# Substitutions in a minibinder against a DUF6879 domain

A tryptophan stood out at the site studied here, set in an alanine-rich helical stretch of a bacterial DUF6879 domain-containing protein. All structures and effects on binding were computed with a prediction model, and none were measured.

Target sequence: MNEISDDEFERLLTEFEHSSDHLETRDAYGTAVELPHMAQWAAGEPDDLEWLQGWCSTLGEHIAAGRSVRRARIVSEPLSDYQRWSHSIADPMVAAGEDIRWVPRRLVSSIGIPGNDFYLFDDRAVVFLHYAGNGLGTAKTISSDLHDIALCRNAFESVWALAIPHREYQPV

Starting binder, 77 residues: MSKLRLLRRILKYIKEFPPDDPHLKEAKKVLFRGIYNFIKDMSLEEFKEFIKRELPEEYDEDIVEEAYRDFKEIKER

Computed backbone of the complex, before any changes:
């Protein structure tokens, strides 16, 4: 198990050569930087989403370079508060070129997926994202094992085939 | 959003995140701002009884007392 730092992960997110395929499987995450923004949403306060601008800029660079950035979100319906918020703020990333798609969990019962969320970069490296029970990120581990790559490739494509593009997905 | 949903979120955040996290502190300020007029005149005892009645599954005395202390600090500003 090869744990990587946050800095190394950020480098992978910015410097992959061809593709980043990200599978998300949780109904909620405890990402501390998101807490004030989700609080604004819950309280009905406007959010101009400027805090997303750095990621949107990185997306723009990837798209200009001809790279693919895909995000598949497996969700339980009715959506959790986290995923309702997440859905409500996705437009800037989609406009910047991230292909964000949603898949109700009931549709993926028969798909073999890894036990963890992951990023698959360039079909050569998998980063597994580890979370505590409350959704706090605890570690990231990288693998270039061909079995891990094949597992994640097959899982991602099987989920992706059922996933609904963000602009077509109507949250329930 | 109902005031009860915001209050439930406050209690959940206090339970689940480190109390010194600056993002948690900012999130609490936002949430308490949204319910300020609802709870501003409650004593601690009234607040506890309200949570026991309306949010019994979220009731934990230490967490509820921490929420009240956080609210009092925000109210004084």
């Amino acid at each position: 198990m090869n744990e990587i730092s946050d800095d190394e992960f950020e480098r992978l997110l910015t410097e992959f050569e061809h593709s980043s395929d990200h599978l998300e499987t949780r109904d909620a995450y405890g990402t501390a930087v998101e807490l004030p923004h989700m609080a604004q949403w819950a309280a009905g306060e406007p959010d101009d989403l400027e805090w997303l601008q750095g990621w949107c800029s990185t997306l723009g660079e990837h798209i200009a370079a001809g790279r693919s950035v895909r995000r598949a979100r497996i969700v339980s319906e009715p959506l959790s508060d986290y995923q309702r918020w997440s859905h409500s703020i996705a437009d800037p990333m989609v406009a910047a070129g991230e292909d964000i798609r949603w898949v109700p969990r009931r549709l993926v019962s028969s798909i073999g997926i890894p036990g963890n969320d992951f990023y698959l970069f360039d079909d050569r490296a998998v980063v597994f994202l580890h979370y505590a029970g409350n959704g706090l990120g605890t570690a990231k581990t990288i693998s270039s094992d061909l079995h891990d790559i094949a597992l994640c490739r097959n899982a991602f494509e099987s989920v992706w085939a059922l996933a609904i593009p963000h602009r077509e997905y109507q949250p329930v | 959003m109902s005031k009860l949903r915001l209050l439930r979120r406050i209690l959940k955040y206090i339970k689940e995140f480190p109390p010194d996290d600056p993002h948690l502190k900012e999130a609490k300020k936002v949430l308490f701002r949204g319910i300020y007029n609802f709870i501003k005149d409650m004593s601690l005892e009234e607040f506890k009884e309200f949570i026991k009645r309306e949010l019994p599954e979220e009731y934990d005395e230490d967490i509820v007392e921490e929420a009240y202390r956080d609210f009092k600090e925000i109210k004084e500003r």

The binder met the target through its first two helices and nearby loops. Each step was compared with the current lead, initially this starting design.

## Step 1: p.Ala27Ser

Per the model, p.Ala27Ser probably impaired recognition of the target severely. In the binder's second helix, Ala27 had rested against target Leu35, but the variant had no reliable pose. A hydroxyl may have been costly beside that nonpolar side chain. The starting design remained the lead.

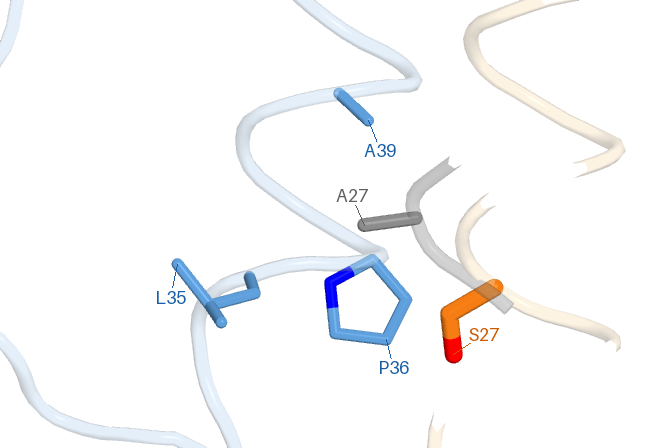
Close-up of p.Ala27Ser overlaid on the earlier pose, with the old side chain gray, the new one orange and target Leu35, Pro36 and Ala39 blue. The close-ups each come from a single predicted structure, whose polar contacts are dashed; the text follows the consensus of the predictions, so the two can differ.

## Step 2: p.Arg9Leu

p.Arg9Leu was expected to weaken binding greatly and was dropped. From the first helix, binder Arg9 had touched target Ala42 and formed a salt bridge with target Asp81. Leucine could not pair with that charge, which may have mattered in this particular design, although no dependable pose emerged to confirm it.

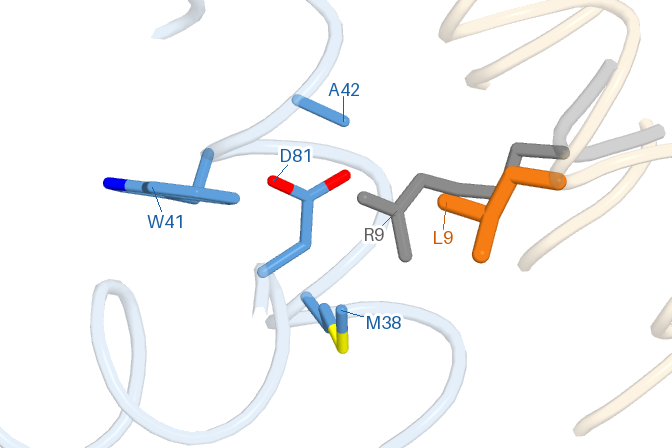
Close-up of p.Arg9Leu with target Met38, Trp41, Ala42 and Asp81.

## Step 3: p.Met1Ser and p.His23Gly

Note: p.Met1Ser with p.His23Gly was expected to weaken the complex sharply. Binder Met1 had touched target Ala42, while binder His23, in a loop, had covered target Ala32, Val33 and Pro36. Both substitutions removed packing surface, and glycine could also have loosened the loop. The model could not place this variant with confidence, and both were discarded.

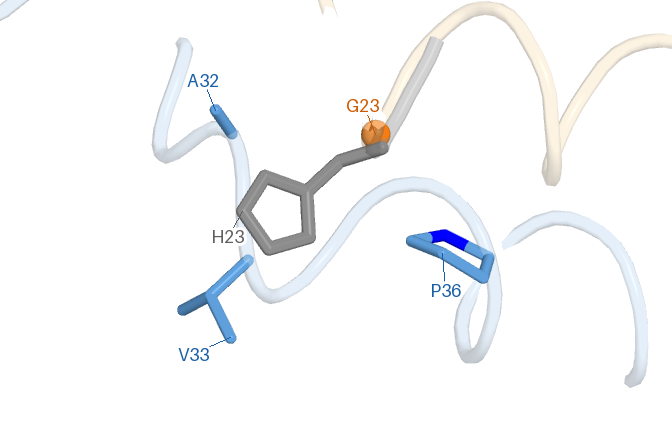
Close-up of p.His23Gly overlaid on the earlier pose, with target Ala32, Val33 and Pro36.

## Step 4: p.Arg9Lys, p.Tyr13Met and p.Val30Leu

Honestly, the p.Arg9Lys, p.Tyr13Met and p.Val30Leu mutant looked like a large setback in the prediction. The original binder residues had contacted target Ala42 and Asp81 (Arg9), Leu35 (Tyr13), and Ala39 and Gln40 (Val30). The variant kept the positive charge but lost a ring and changed a side chain's branching. Its pose was uncertain, no single cause could be assigned, and the lead stood.

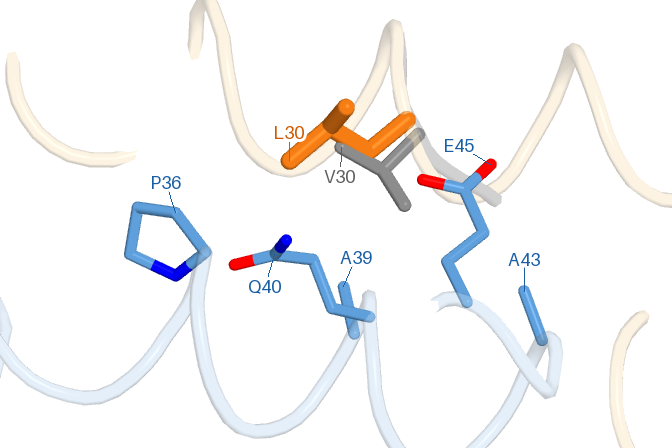
Close-up of p.Val30Leu overlaid on the earlier pose, with target Pro36, Ala39 and Gln40.

## Step 5: p.Tyr13Leu

With p.Tyr13Leu, predicted affinity for the target fell steeply. Binder Tyr13 had lain against target Leu35 from the first helix, and the leucine variant found no convincing placement. Hydrophobicity alone was apparently insufficient here, perhaps because the position needed a broad, flat ring. Tyrosine was retained.

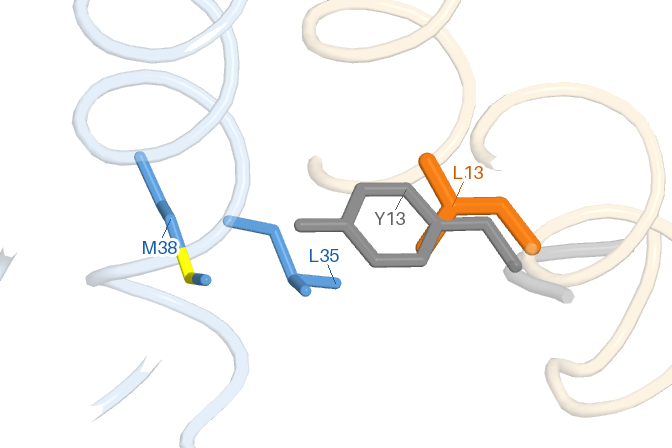
Close-up of p.Tyr13Leu with target Leu35 and Met38.

## Step 6: p.Tyr13Phe and p.Ile39Ser

Per the model, p.Tyr13Phe with p.Ile39Ser probably enhanced recognition greatly, and the pair became the current lead. Binder residue 13 traded target Leu35 for target Ala28, while binder loop residue 39 had no lasting target contact in either form.

Binder Leu6 gained target Trp41 and Asp81, and binder Leu7 gained target Ala42. Binder Met1 and Arg9 left target Ala42, and Leu6 left target Ala43. Keeping the ring without its hydroxyl may have let the first helix settle differently, but an indirect effect of Ser39 could not be excluded.

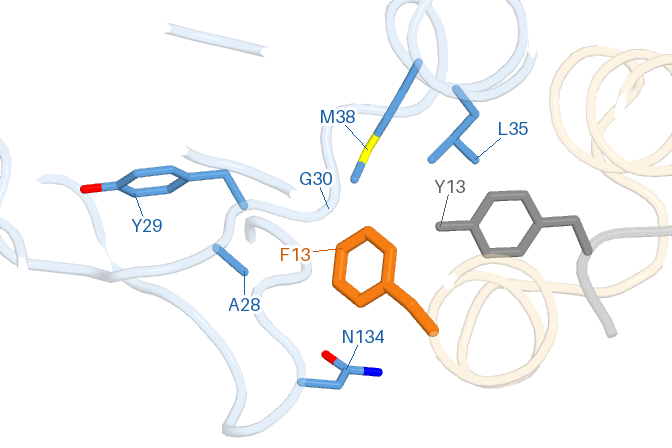
Close-up of p.Tyr13Phe, with the old binder overlaid on the new pose, near target Ala28, Leu35 and Met38.

## Step 7: p.Phe17Tyr

p.Phe17Tyr was expected to weaken binding and was not kept. Binder Phe17, in the loop after the first helix, had touched target Gly30 and Leu35. Tyrosine preserved both contacts, reached target Leu136 and hydrogen-bonded to the Gly30 backbone, while binder Phe13 gained target Met38. These additions did not explain the decline, though the bond may not have repaid the hydroxyl's loss of water.

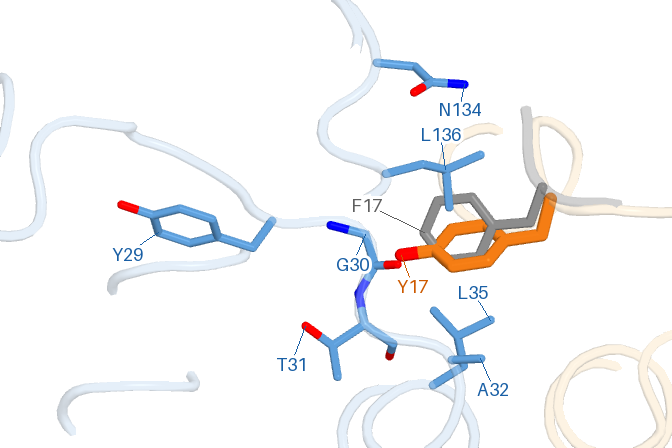
Close-up of p.Phe17Tyr with target Gly30, Leu35 and Leu136.

## Step 8: p.His23Asn

Note: p.His23Asn was expected to leave the complex about as stable as before. Binder Asn23 covered target Ala32, Val33 and Pro36, just as histidine had, suggesting that a smaller polar side chain could replace the ring. The current lead kept His23.

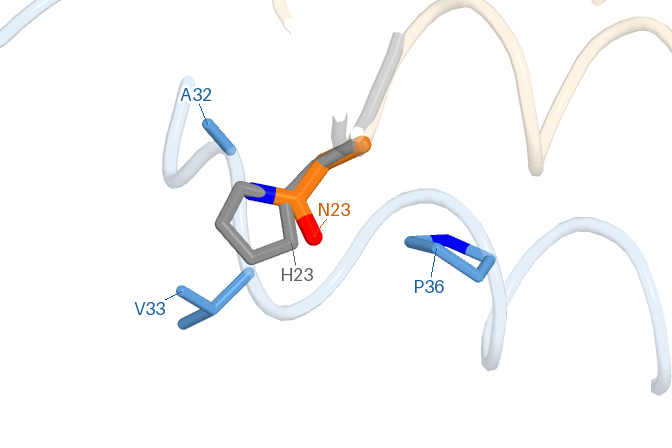
Close-up of p.His23Asn with target Ala32, Val33 and Pro36.

## Step 9: p.Arg9Lys and p.Ala27Leu

Honestly, the p.Arg9Lys and p.Ala27Leu mutant looked far worse in the model and was set aside. In the current lead, binder Arg9 paired with target Asp81, and binder Ala27 fitted against target Leu35 and Pro36. The variant yielded no trustworthy pose. Leucine may have crowded a space suited to a methyl group, although the shorter reach of lysine could also have contributed.

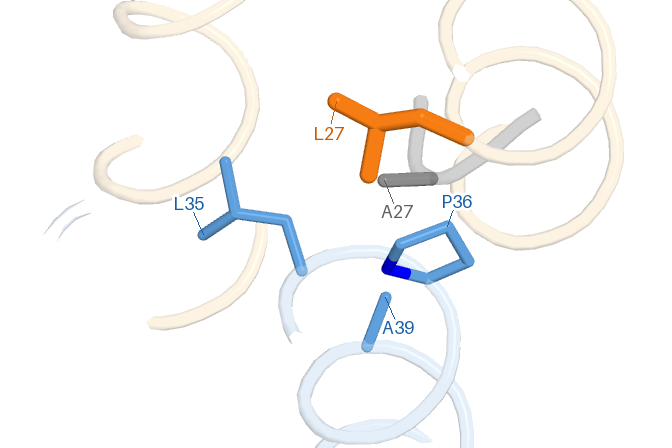
Close-up of p.Ala27Leu with target Leu35, Pro36 and Ala39.

## Step 10: p.Glu26Gln, p.Leu31Val and p.Arg33Glu

With p.Glu26Gln, p.Leu31Val and p.Arg33Glu, all in the second helix, predicted affinity dropped markedly. Binder Gln26 still touched target Pro36, but the shorter Val31 only grazed target Ala39. Binder Glu33 put a negative charge beside target Glu45, where arginine had made a salt bridge.

Elsewhere, binder Ile10 moved from target Asp81 to Met38, binder Phe13 moved from target Ala28 to Leu35, and binder Phe17 gained target Thr31. Repulsion and lost packing were plausible but unseparated causes. The lead was unchanged.

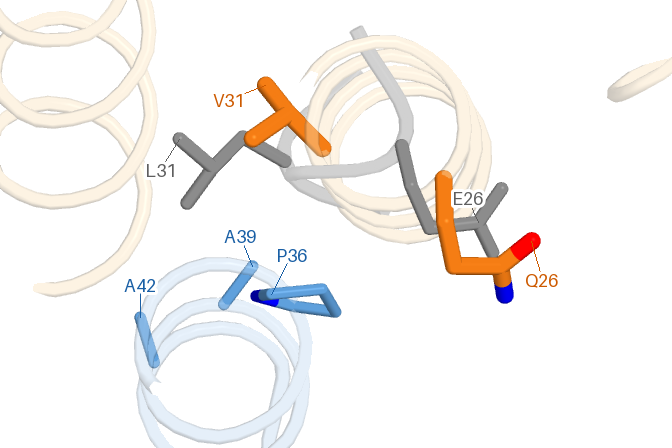
Close-up of p.Glu26Gln and p.Leu31Val with target Pro36, Ala39 and Ala42.

## Step 11: p.Asp21Leu

Per the model, p.Asp21Leu probably enhanced recognition of the target, and it joined the current lead. Binder Asp21, a loop residue, had merely brushed target Ala32, whereas leucine settled against both Ala32 and target Leu136. Replacing a carboxylate with hydrocarbon likely suited this nonpolar patch.

Binder Ile10 shifted from target Asp81 to Met38. The gain came even though binder Ile14 left target Leu35 and binder Glu16 lost its backbone hydrogen bond to target Asn134.

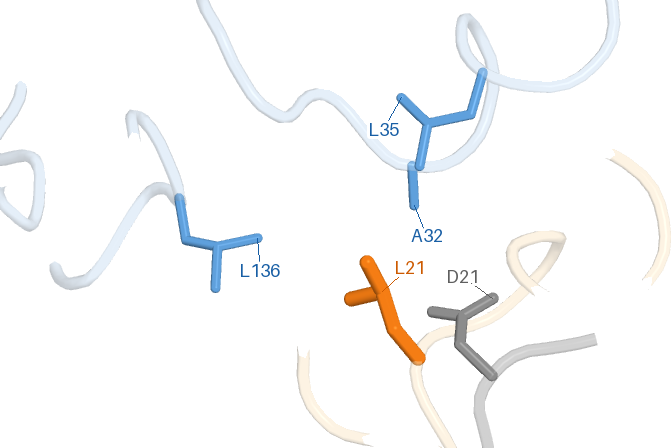
Close-up of p.Asp21Leu with target Ala32, Leu35 and Leu136.

## Step 12: p.Lys12Asn, p.Leu21Tyr and p.Lys75Ile

The combination of p.Lys12Asn, p.Leu21Tyr and p.Lys75Ile was expected to weaken binding substantially and was rejected. Binder Asn12 hydrogen-bonded to target Asp81, where lysine had made no stable contact. Binder Tyr21 left target Ala32 and Leu136 for Gly30, Leu35 and Gly135, hydrogen-bonding to both glycine backbones. Binder residue 75, in the fourth helix, stayed off the interface. Losing leucine's fit may have outweighed the new bonds, but that substitution was not isolated.

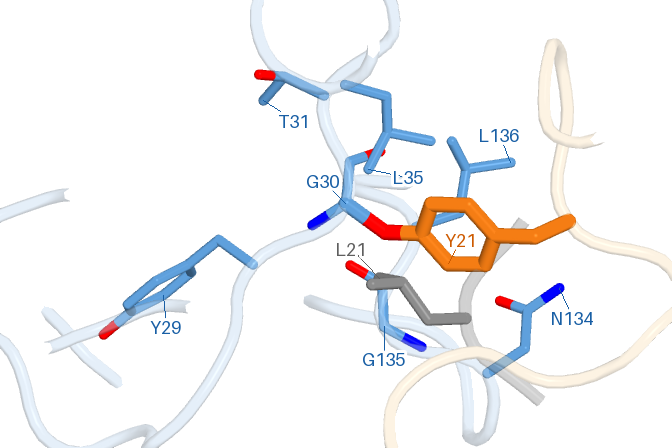
Close-up of p.Leu21Tyr, with the old binder overlaid on the new pose, near target Gly30, Leu35, Gly135 and Leu136.

## Step 13: p.Lys3Glu, p.Ile10Leu and p.Val30Ile

Note: p.Lys3Glu, p.Ile10Leu and p.Val30Ile together were expected to strengthen the complex, and all three entered the current lead. Binder Ile30 kept valine's contacts with target Ala39 and Gln40 and added Pro36. Binder Leu10 lay on target Met38 as isoleucine had, and binder residue 3 lost a marginal contact with target Gly44. Extending residue 30 while preserving its branching near the backbone may have helped, though the credit belonged to the group.

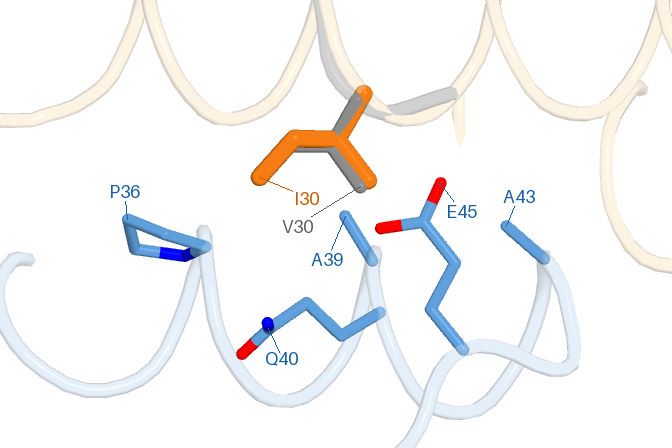
Close-up of p.Val30Ile with target Pro36, Ala39 and Gln40.

## Step 14: p.Leu6Ala, p.Arg9Val and p.Phe17Tyr

Honestly, the p.Leu6Ala, p.Arg9Val and p.Phe17Tyr mutant looked like a wash in the prediction, so the current lead stayed. Binder Leu6 had contacted target Trp41, Ala42 and Asp81, but alanine only skimmed Ala42 and Ala43. Binder Val9 gave up the Asp81 salt bridge, removed a positive charge near target Arg84, and nestled against target Met38, Ala42 and Asp81. Binder Tyr17 lost target Asn134 but kept Gly30, Leu35 and Leu136.

Binder Arg5 now touched target Trp41 and hydrogen-bonded to the Trp41 and Ala42 backbones, while binder Leu7 and Leu10 lost their packing. Gains may have offset losses, and the salt bridge appeared dispensable in this setting.

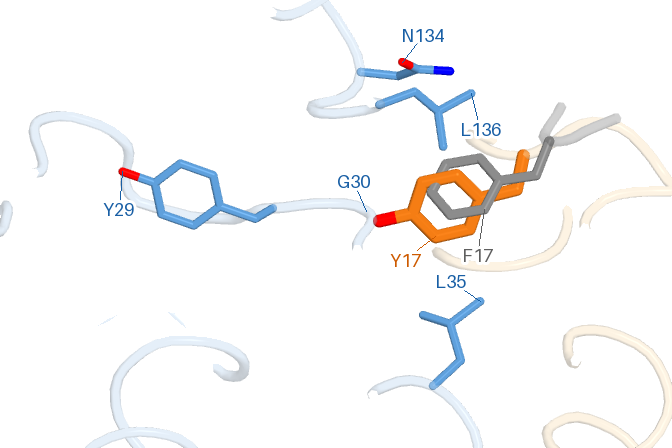
Close-up of p.Phe17Tyr with target Gly30, Leu35, Asn134 and Leu136.

## Step 15: p.Leu31Tyr

With p.Leu31Tyr, modelled affinity decreased sharply, and leucine was retained. Binder Tyr31 still touched target Ala39, but the pose shifted. Binder Leu6 left target Trp41 and Asp81 for Ala43, and binder Leu7 lost target Ala42. The larger ring probably displaced the binder, disturbing the first helix's contacts.

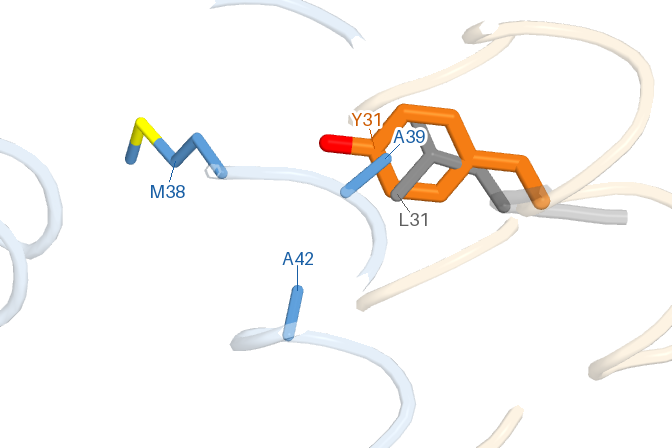
Close-up of p.Leu31Tyr with target Met38, Ala39 and Ala42.

## Step 16: p.Arg9His, p.Leu10Tyr and p.Leu24Ile

Per the model, p.Arg9His, p.Leu10Tyr and p.Leu24Ile together probably impaired recognition severely and were not adopted. Binder Arg9 had paired with target Asp81, Leu10 had lain on target Met38, and Leu24 had scarcely reached target Leu35. Two new rings may have crowded the first helix's binding face, but without a credible pose the cause remained open.

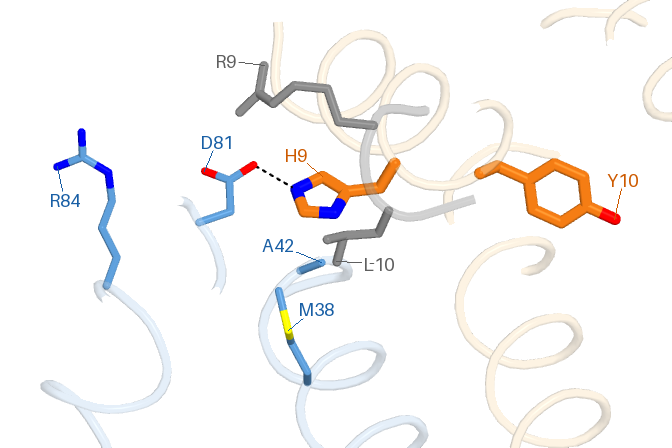
Close-up of p.Arg9His and p.Leu10Tyr with target Met38, Ala42, Asp81 and Arg84.

## The final design

The best design was the lead from step 13, carrying p.Lys3Glu, p.Ile10Leu, p.Tyr13Phe, p.Asp21Leu, p.Val30Ile and p.Ile39Ser. Its interface was confidently modelled, and its predicted binding was far better than the start's.

Final sequence: MSELRLLRRLLKFIKEFPPDLPHLKEAKKILFRGIYNFSKDMSLEEFKEFIKRELPEEYDEDIVEEAYRDFKEIKER

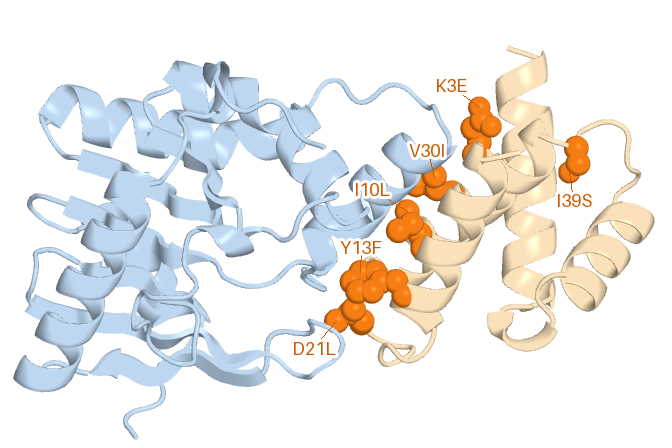
The whole final complex, with the target pale blue, the binder pale orange and side chains that differ from the start as orange spheres.

## What this target wanted from a binder

The predictions favored closely fitted nonpolar side chains along the target's helical surface. Binder Leu6, Leu7 and Leu10 covered the region of target Met38, Trp41, Ala42 and Ala43, while binder Ile30 and Leu31 met target Ala39. Binder position 27 seemed to need a small nonpolar residue against target Leu35 and Pro36.

Toward the target's loops, the model preferred an aromatic ring at binder position 13 near target Ala28, phenylalanine at 17 near target Gly30 and Leu35, and leucine at 21 beside target Ala32. Binder position 23 accepted histidine or asparagine. Binder Arg9 and Arg33 complemented target Asp81 and Glu45, although Arg9 was replaceable in one combination.

The predictions argued against serine at binder position 27, leucine at 13, tyrosine at 31 and, on their own, leucine at 9 or tyrosine at 17. Bulk at 10, 21 or 27, glycine at 23 and an acid facing target Glu45 were also suspect, but were tested only in groups. Added hydrogen bonds did not by themselves signal better predicted binding.